# A minibinder at the surface of a DUF6624 protein

Let's begin with a methionine. It sat at the end of a helix in our target, a DUF6624 domain-containing protein from Weeksellaceae, where acidic, aromatic and aliphatic side chains of a 70-residue minibinder gathered around it. The structures and binding effects I'll describe are plausible, but all were computed and none measured.

Here is the target: MKKYGYPGKALVGDTLNTAVWYVIQHSELPIIEKYFPLIEQANKKGEVQTRHVAMMKDRMLMYQGKEQIYGTQGAGRLIIDPETHKEEWINFIWPIKNPEKVNELRRSVGIQMPVEEYAKSMEIDYSKKYTIEEIEKLKKKLDLPSIKTF

And here is the starting binder: MLEELIEKALDLMEKSGINVKPLRKMDYNDEDFLMVLDEYFHLYAKFAPFYEEMKKLLYEIIAEAAKERQ

This is the structural model for those sequences.
């Protein structure tokens, strides 16, 4: 059950530090929270890109039910219209803490693509923005037990 | 080598029913490409057939991209 601690550059080399980021990035919230400080330390040594730290921070915030900083994370919901029973999958950019500053913040961590272009590349209609409260109300109001929450 | 891995991942996503046309139009050497690819994996691929193979391919892509930046 217990694993080796997540190593830094000295233990596994430069290529594997990026691989370690990938494994943590795709883990459940407790693992992300546990190892995020290691990823920050690796970034200070130049072993993990700053954009990847930002992506992990945003994923952690999203899984915690909090607004993200850099707009790097999206989510999806399956919506069933209660009157017509038509199914509609919606994808959206997860709520952003400071949307008017988000593109400045993205650039500060090395992400050149504005959030609007990012949403378009994901086929997301960014003109519709959601708050955490709206996401929660939508799920409860529609009573869709199959909607996956993040 | 990196391009081959990316095309493999896109082919596998497409075989799984994911629309990858927006990704195929991107410059694979763009610094932001891997962010988009990772989010496609997060949004779409986790529920697809071949998920574990796609996960391995994404891991290999990330590792190869890191080597090319050295």
């Amino acid at each position: 059950m217990k694993k080796y601690g997540y190593p830094g550059k000295a233990l596994v080399g430069d290529t594997l530090n990026t691989a370690v980021w990938y494994v943590i990035q795709h883990s459940e919230l407790p693992i992300i929270e546990k190892y995020f400080p290691l990823i920050e330390q690796a970034n200070k040594k130049g072993e993990v890109q700053t954009r990847h730290v930002a992506m992990m921070k945003d994923r952690m915030l999203m899984y915690q039910g909090k607004e993200q900083i850099y707009g790097t994370q999206g989510a999806g919901r399956l919506i069933i219209d209660p009157e017509t029973h038509k199914e509609e999958w919606i994808n959206f950019i997860w709520p952003i803490k400071n949307p008017e500053k988000v593109n400045e913040l993205r650039r500060s961590v090395g992400i050149q693509m504005p959030v609007e272009e990012y949403a378009k590349s994901m086929e997301i209609d960014y003109s519709k923005k959601y708050t955490i409260e709206e996401i929660e109300k939508l799920k409860k109001k529609l009573d869709l037990p199959s909607i996956k929450t993040f | 080598m990196l391009e081959e891995l990316i095309e493999k991942a896109l082919d596998l996503m497409e075989k799984s029913g994911i629309n990858v046309k927006p990704l195929r139009k991107m410059d694979y050497n763009d610094e932001d490409f891997l962010m988009v690819l990772d989010e496609y994996f997060h949004l779409y691929a986790k529920f697809a057939p071949f998920y574990e193979e796609m996960k391995k391919l994404l891991y290999e892509i990330i590792a190869e991209a890191a080597k090319e930046r050295q």

That methionine was target M122. The binder's third helix laid E39, Y40 and L43 against it, while the fourth helix covered target Y22, and binder E31 and D32 paired with target R51. A script chose the substitutions, and each mutant was compared with its parent, the best design up to that point.

## The third helix, around target R59 and M122

The first mutant combined E31D, E39D and K46R, and was predicted to bind far more weakly. In the parent, E39 formed a salt bridge with target R59 and a hydrogen bond to the backbone of target G74. In the loops, E31 paired with target R51, and K46 only grazed target K148. Aspartate keeps the charge but shortens the reach, which may have mattered, although the mutant could not be placed reliably enough to tell.

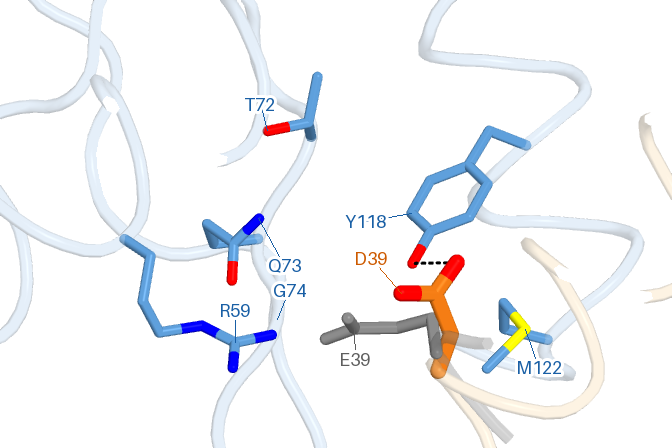
Binder E39D, with the old side chain gray, the new one orange, and target residues including R59, G74 and M122 blue. Each close-up shows one of several predicted models, with close polar atoms joined by dashes; the text follows the consensus of the predictions, so the two can differ.

With E39Y, L58S and K67N, predicted binding was again much weaker. No dependable pose emerged, so we can only reason from the parent. Tyrosine could not replace the salt bridge to target R59, and the fourth helix gave up the side chains that had rested on target Y22 and T15.

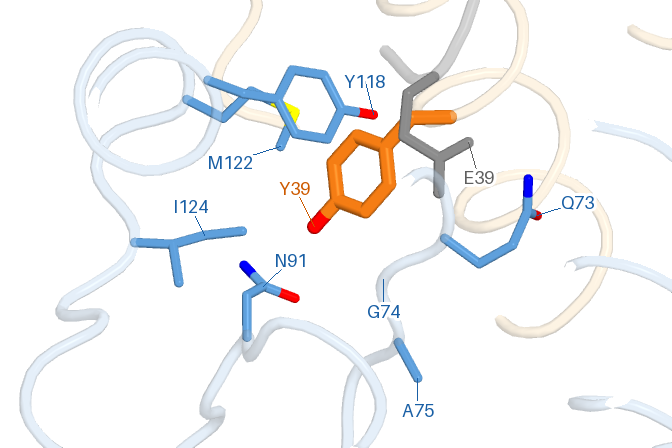
Binder E39Y beside target Q73, Y118 and M122.

Next came S16A with Y40H, a mutant predicted to bind more tightly. Position 16, in the first helix, made no lasting contact before or after. H40 stayed against target M122, as the tyrosine had, and added a hydrogen bond to the backbone of target S121. Binder P22 also moved its contact from target E123 to S121. Histidine's compact, polar ring is a plausible explanation, though it was not tested alone. Both substitutions were carried into the new parent.

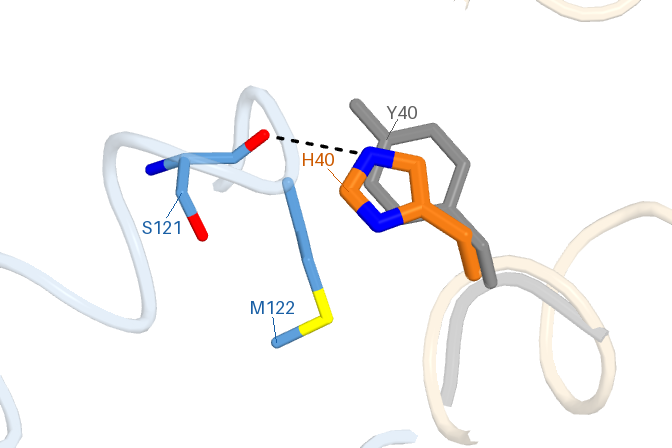
Binder Y40H beside target S121 and M122.

V36A and L43I together gave far weaker predicted binding. In the parent, V36 lay against target M113 and Y118, and L43 against target G74, A75 and M122. Alanine removes hydrophobic bulk, and isoleucine moves a branch closer to the backbone. Either might have spoiled the third helix's fit, but the modelled complex was too uncertain to say.

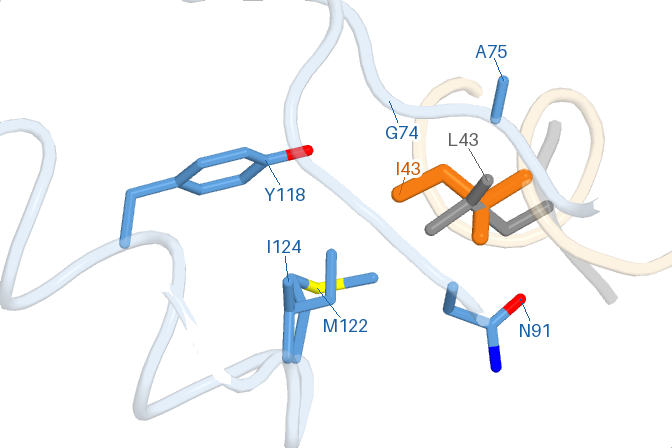
Binder L43I among target G74, A75, M122 and I124.

## The region around target R51

The mutant carrying E31A and L43D was predicted to bind much more weakly, and it found no convincing placement. Alanine removed the charge facing target R51, while aspartate put a charge where leucine had met a largely nonpolar patch. Burying a carboxylate there would probably be costly, since it must shed water without an obvious partner.

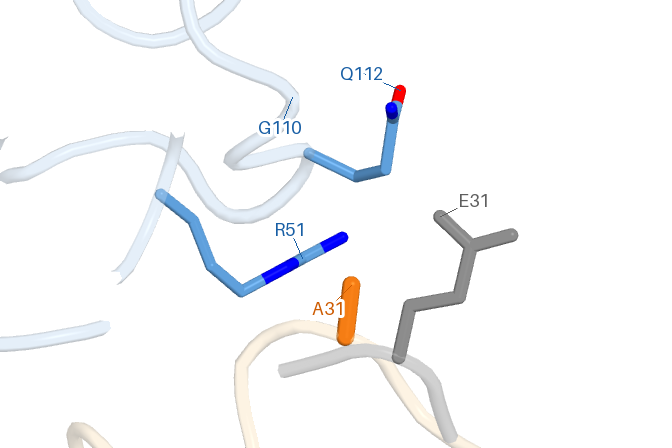
Binder E31A, laid onto the parent's pose, with target R51, G110 and Q112.

D32E, F41H and R69Y also weakened predicted binding greatly. Early in the third helix, D32 had paired with target R51 and hydrogen-bonded to the backbone of target Q112 and M113, a geometry that an extra methylene could upset. F41 had leaned on target H26, while R69, in the fourth helix, scarcely reached target Q49. Without a trustworthy pose, the D32 explanation remained a guess.

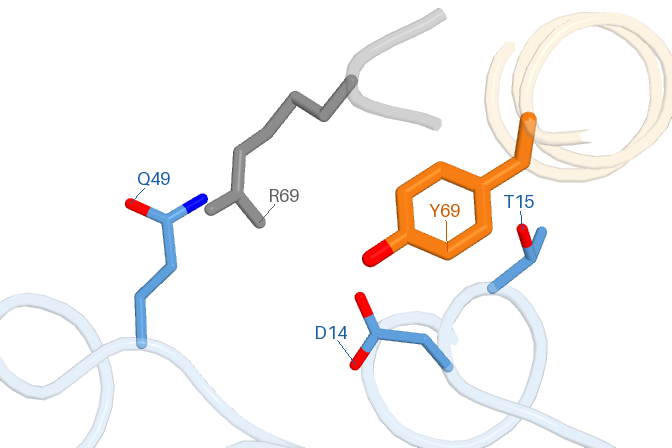
Binder R69Y, laid onto the parent's pose, near target D14, T15 and Q49.

For M35D with Y59F, the prediction was weaker binding. Binder M35 had nestled among target M55, I111 and Y118. Aspartate kept the M55 contact and gained a salt bridge to target R51 and a hydrogen bond to target H52. But the pose shifted, and binder D32 lost its hydrogen bonds to the target backbone. On the fourth helix, F59 retained target Y22 and exchanged A19 for V23. The new polar contacts apparently did not repay what was lost.

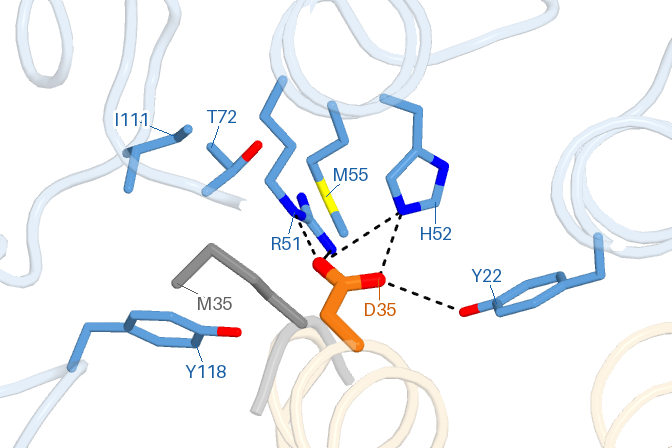
Binder M35D among target R51, H52, M55, I111 and Y118.

The combination of V36S, F47K and K67R was predicted to bind far more weakly. Serine gave up valine's contacts with target M113 and Y118 and merely brushed target M122. K47, in a loop, found target W89 where the parent had no stable contact, while R67 let go of target T15. Binder L43 slid from target G74 toward N91 and I124, and binder E39 lost its bond to G74. As with V36A, I suspect the missing hydrophobic packing, though neither substitution came alone.

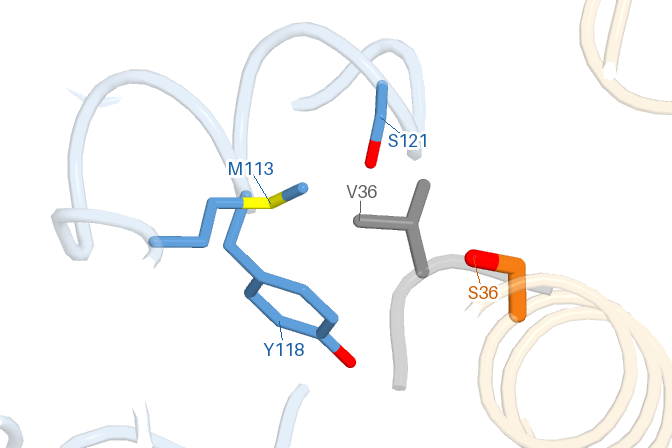
Binder V36S facing target M113, Y118 and S121.

E31M, F41Y and K55D produced another large drop in predicted binding, with no reliable structure. Methionine removed the charge beside target R51, and tyrosine added a hydroxyl near target H26. K55, in the fourth helix, had bonded to target Y22 through its own backbone, so that contact did not readily explain a side-chain effect.

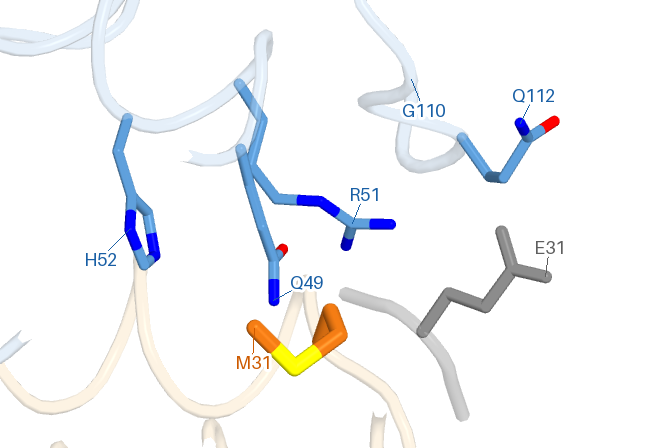
Binder E31M near target R51, H52 and Q112.

Then N19M, E31V and A66E left predicted binding essentially unchanged. The loop residue M19 still touched target E123 but lost asparagine's hydrogen bond. V31 replaced the salt bridge with packing against target R51 and Q112. On the fourth helix, E66 traded packing on target T15 and T18 for contact with N17 and a hydrogen bond to T18. So the E31 salt bridge looked dispensable, unless a companion substitution compensated, and that cautions us against blaming position 31 for the earlier losses. The parent was kept.

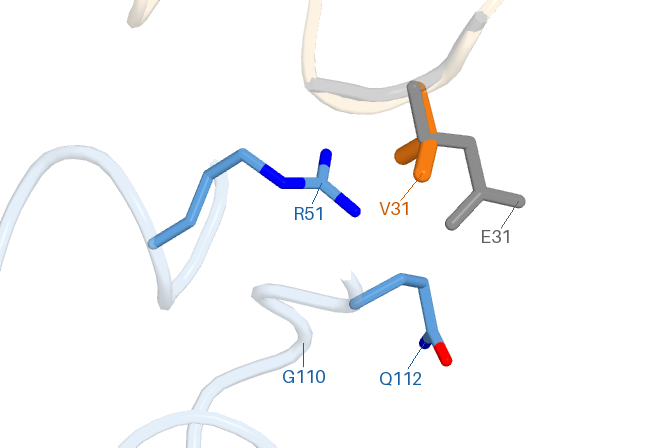
Binder E31V with target R51, G110 and Q112.

## The patches at target A75 and H26

Pairing L43Q with K55L gave a mutant predicted to bind much more weakly. Its placement was uncertain, but glutamine's amide would seem a poor match for the patch that leucine had covered at target G74, A75 and M122. The loss of lysine near target Y22 could also have contributed.

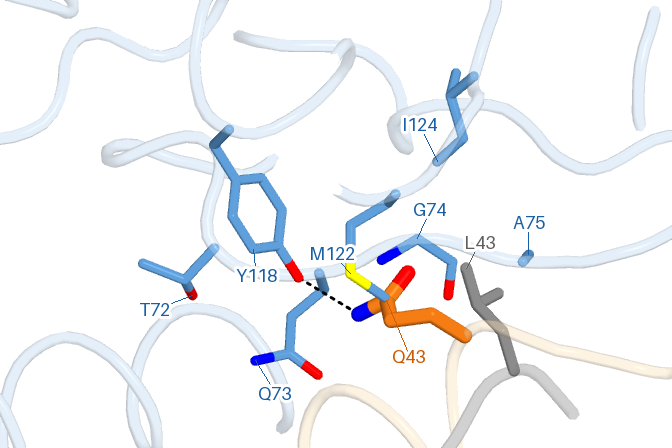
Binder L43Q among target G74, A75, Y118 and M122.

K55L appeared again alongside D38S and K67S, and predicted binding fell sharply. In the parent's third helix, D38 hydrogen-bonded to target H26, touched target M55 and paired with target R59. A short, neutral serine probably could not do all of that. K67's contact with target T15 was also at stake, and there was no credible pose to distinguish these effects.

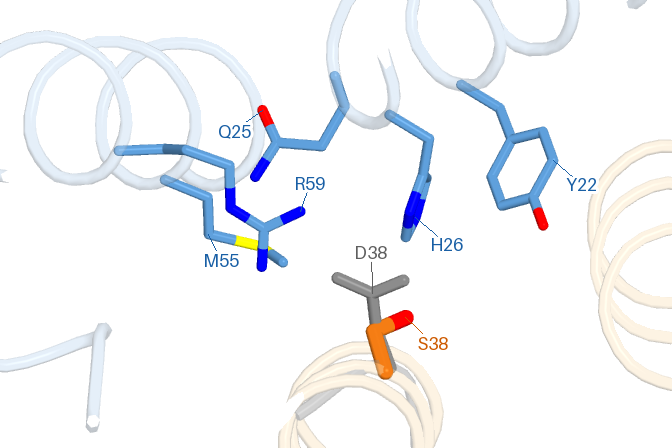
Binder D38S, laid onto the parent's pose, with target Y22, H26, M55 and R59.

L43F with Y44M was likewise predicted to bind far more weakly, and its position on the target was unresolved. Phenylalanine may have been too bulky against target G74 and A75. Methionine, meanwhile, lacked the hydroxyl of Y44, which had hydrogen-bonded to target N91 and the backbone of target M122.

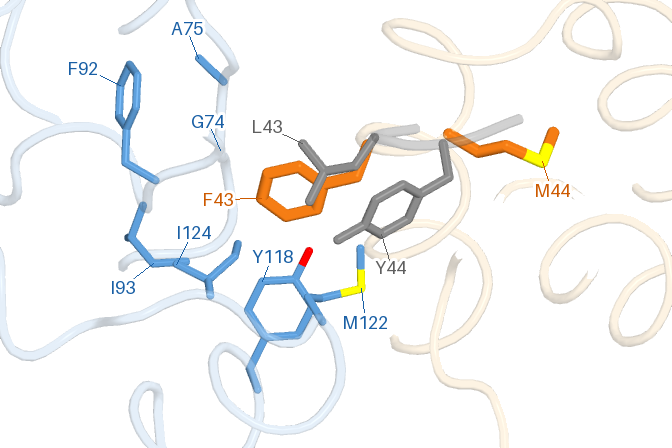
Binder L43F and Y44M near target G74, A75, M122 and I124.

When L43F came instead with Y44F and Y59R, the prediction was still much weaker binding, again without a dependable pose. Keeping a ring at position 44 was not enough in this company. The hydroxyl was still absent, position 43 was still enlarged, and arginine replaced a ring that had lain on target A19 and Y22.

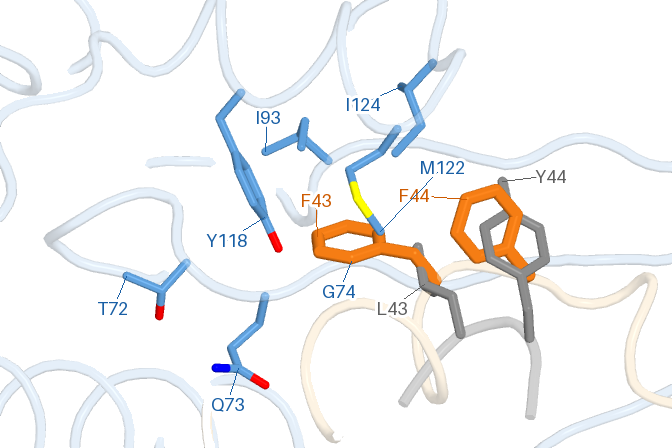
Binder L43F and Y44F near target Q73, G74, I93 and M122.

## Target Y22 and the stretch from Y118 to E123

The M35F and L58V mutant was predicted to bind more weakly. F35 kept methionine's partners and added target T72, V58 still touched target Y22, and binder H42 gained a hydrogen bond to target R59. However, binder V36 lost target Y118, and binder E39 lost its bond to target G74. Perhaps the rigid ring displaced its neighbours where a flexible methionine had fitted, although the smaller valine may share the responsibility.

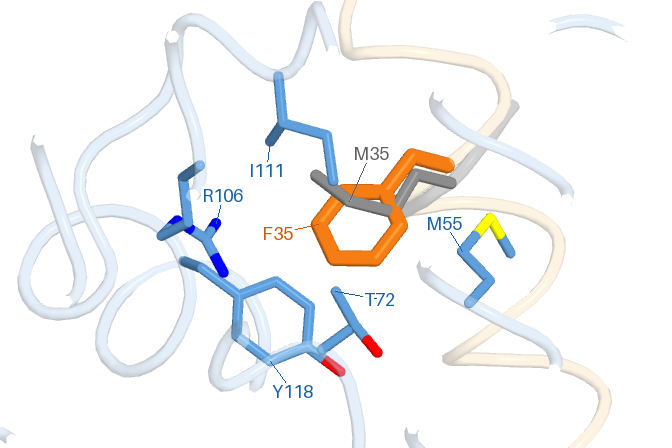
Binder M35F among target M55, T72, I111 and Y118.

With P22S, L58I and R69S, the binder was predicted to bind far more tightly. In the second helix, P22 had simply rested on target S121. Serine kept that contact and hydrogen-bonded to the backbone of target K120 and to target E123, reaching the latter through both side chain and backbone. Proline has neither a hydroxyl nor a backbone NH, which makes this an attractive explanation, though the substitution was not isolated.

I58 stayed on target Y22, and S69 lost arginine's glancing contact with target Q49. Elsewhere, binder D38 gained a hydrogen bond to target Y22 and binder E39 met target M55, while the hydrogen bonds from N19 to target E123 and from E39 to target G74 disappeared. All three substitutions were kept.

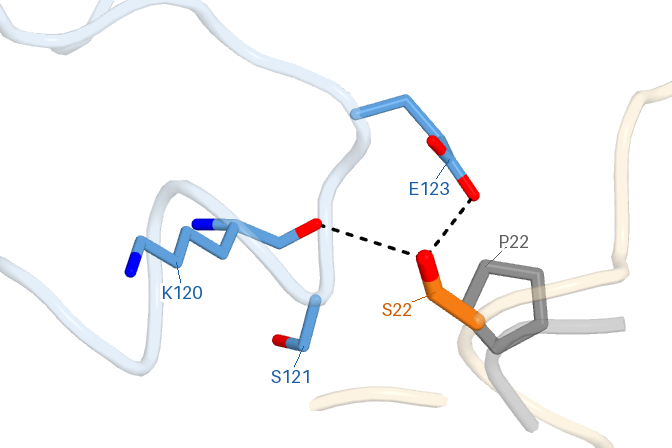
Binder P22S beside target K120, S121 and E123.

## The whole interface

That mutant was the best overall. It carried S16A, P22S, Y40H, L58I and R69S, had a confidently modelled interface, and was predicted to bind far more tightly than the starting binder.

Here is its sequence: MLEELIEKALDLMEKAGINVKSLRKMDYNDEDFLMVLDEHFHLYAKFAPFYEEMKKLIYEIIAEAAKESQ

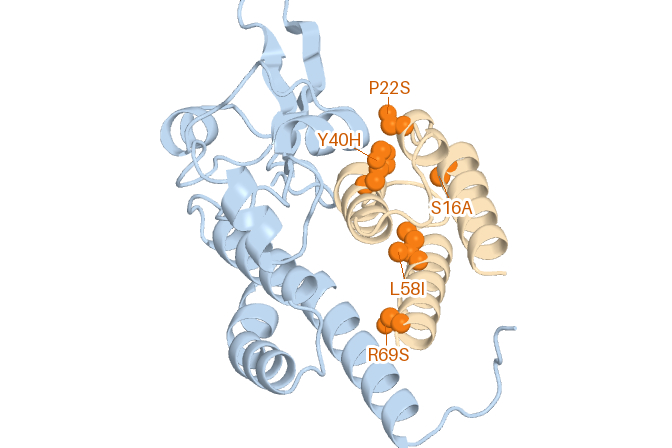
The final complex, with the target pale blue, the binder pale orange, and side chains that differ from the start as orange spheres.

So what did this target want? The predictions favored a third helix with moderately sized hydrophobic side chains: M35 and V36 against target Y118, and L43 against target A75 and M122. Around them stood polar partners, with D32 at the backbone of target Q112 and M113, D38 at target Y22 and H26, E39 at target R59, and Y44 at the backbone of target M122. From the fourth helix, I58, Y59 and I62 supplied nonpolar cover for target Y22.

The predicted gains came with histidine at 40 and serine at 22, both able to hydrogen-bond along the target's K120 to E123 stretch, although H40 only packed there in the final model. Since every mutant carried several substitutions, these preferences remain inferences. With that caution, the predictions favored keeping the acids at 32, 38 and 39 and the tyrosine at 44, and disfavored shrinking V36, putting a charge or a ring at 35, or replacing L43.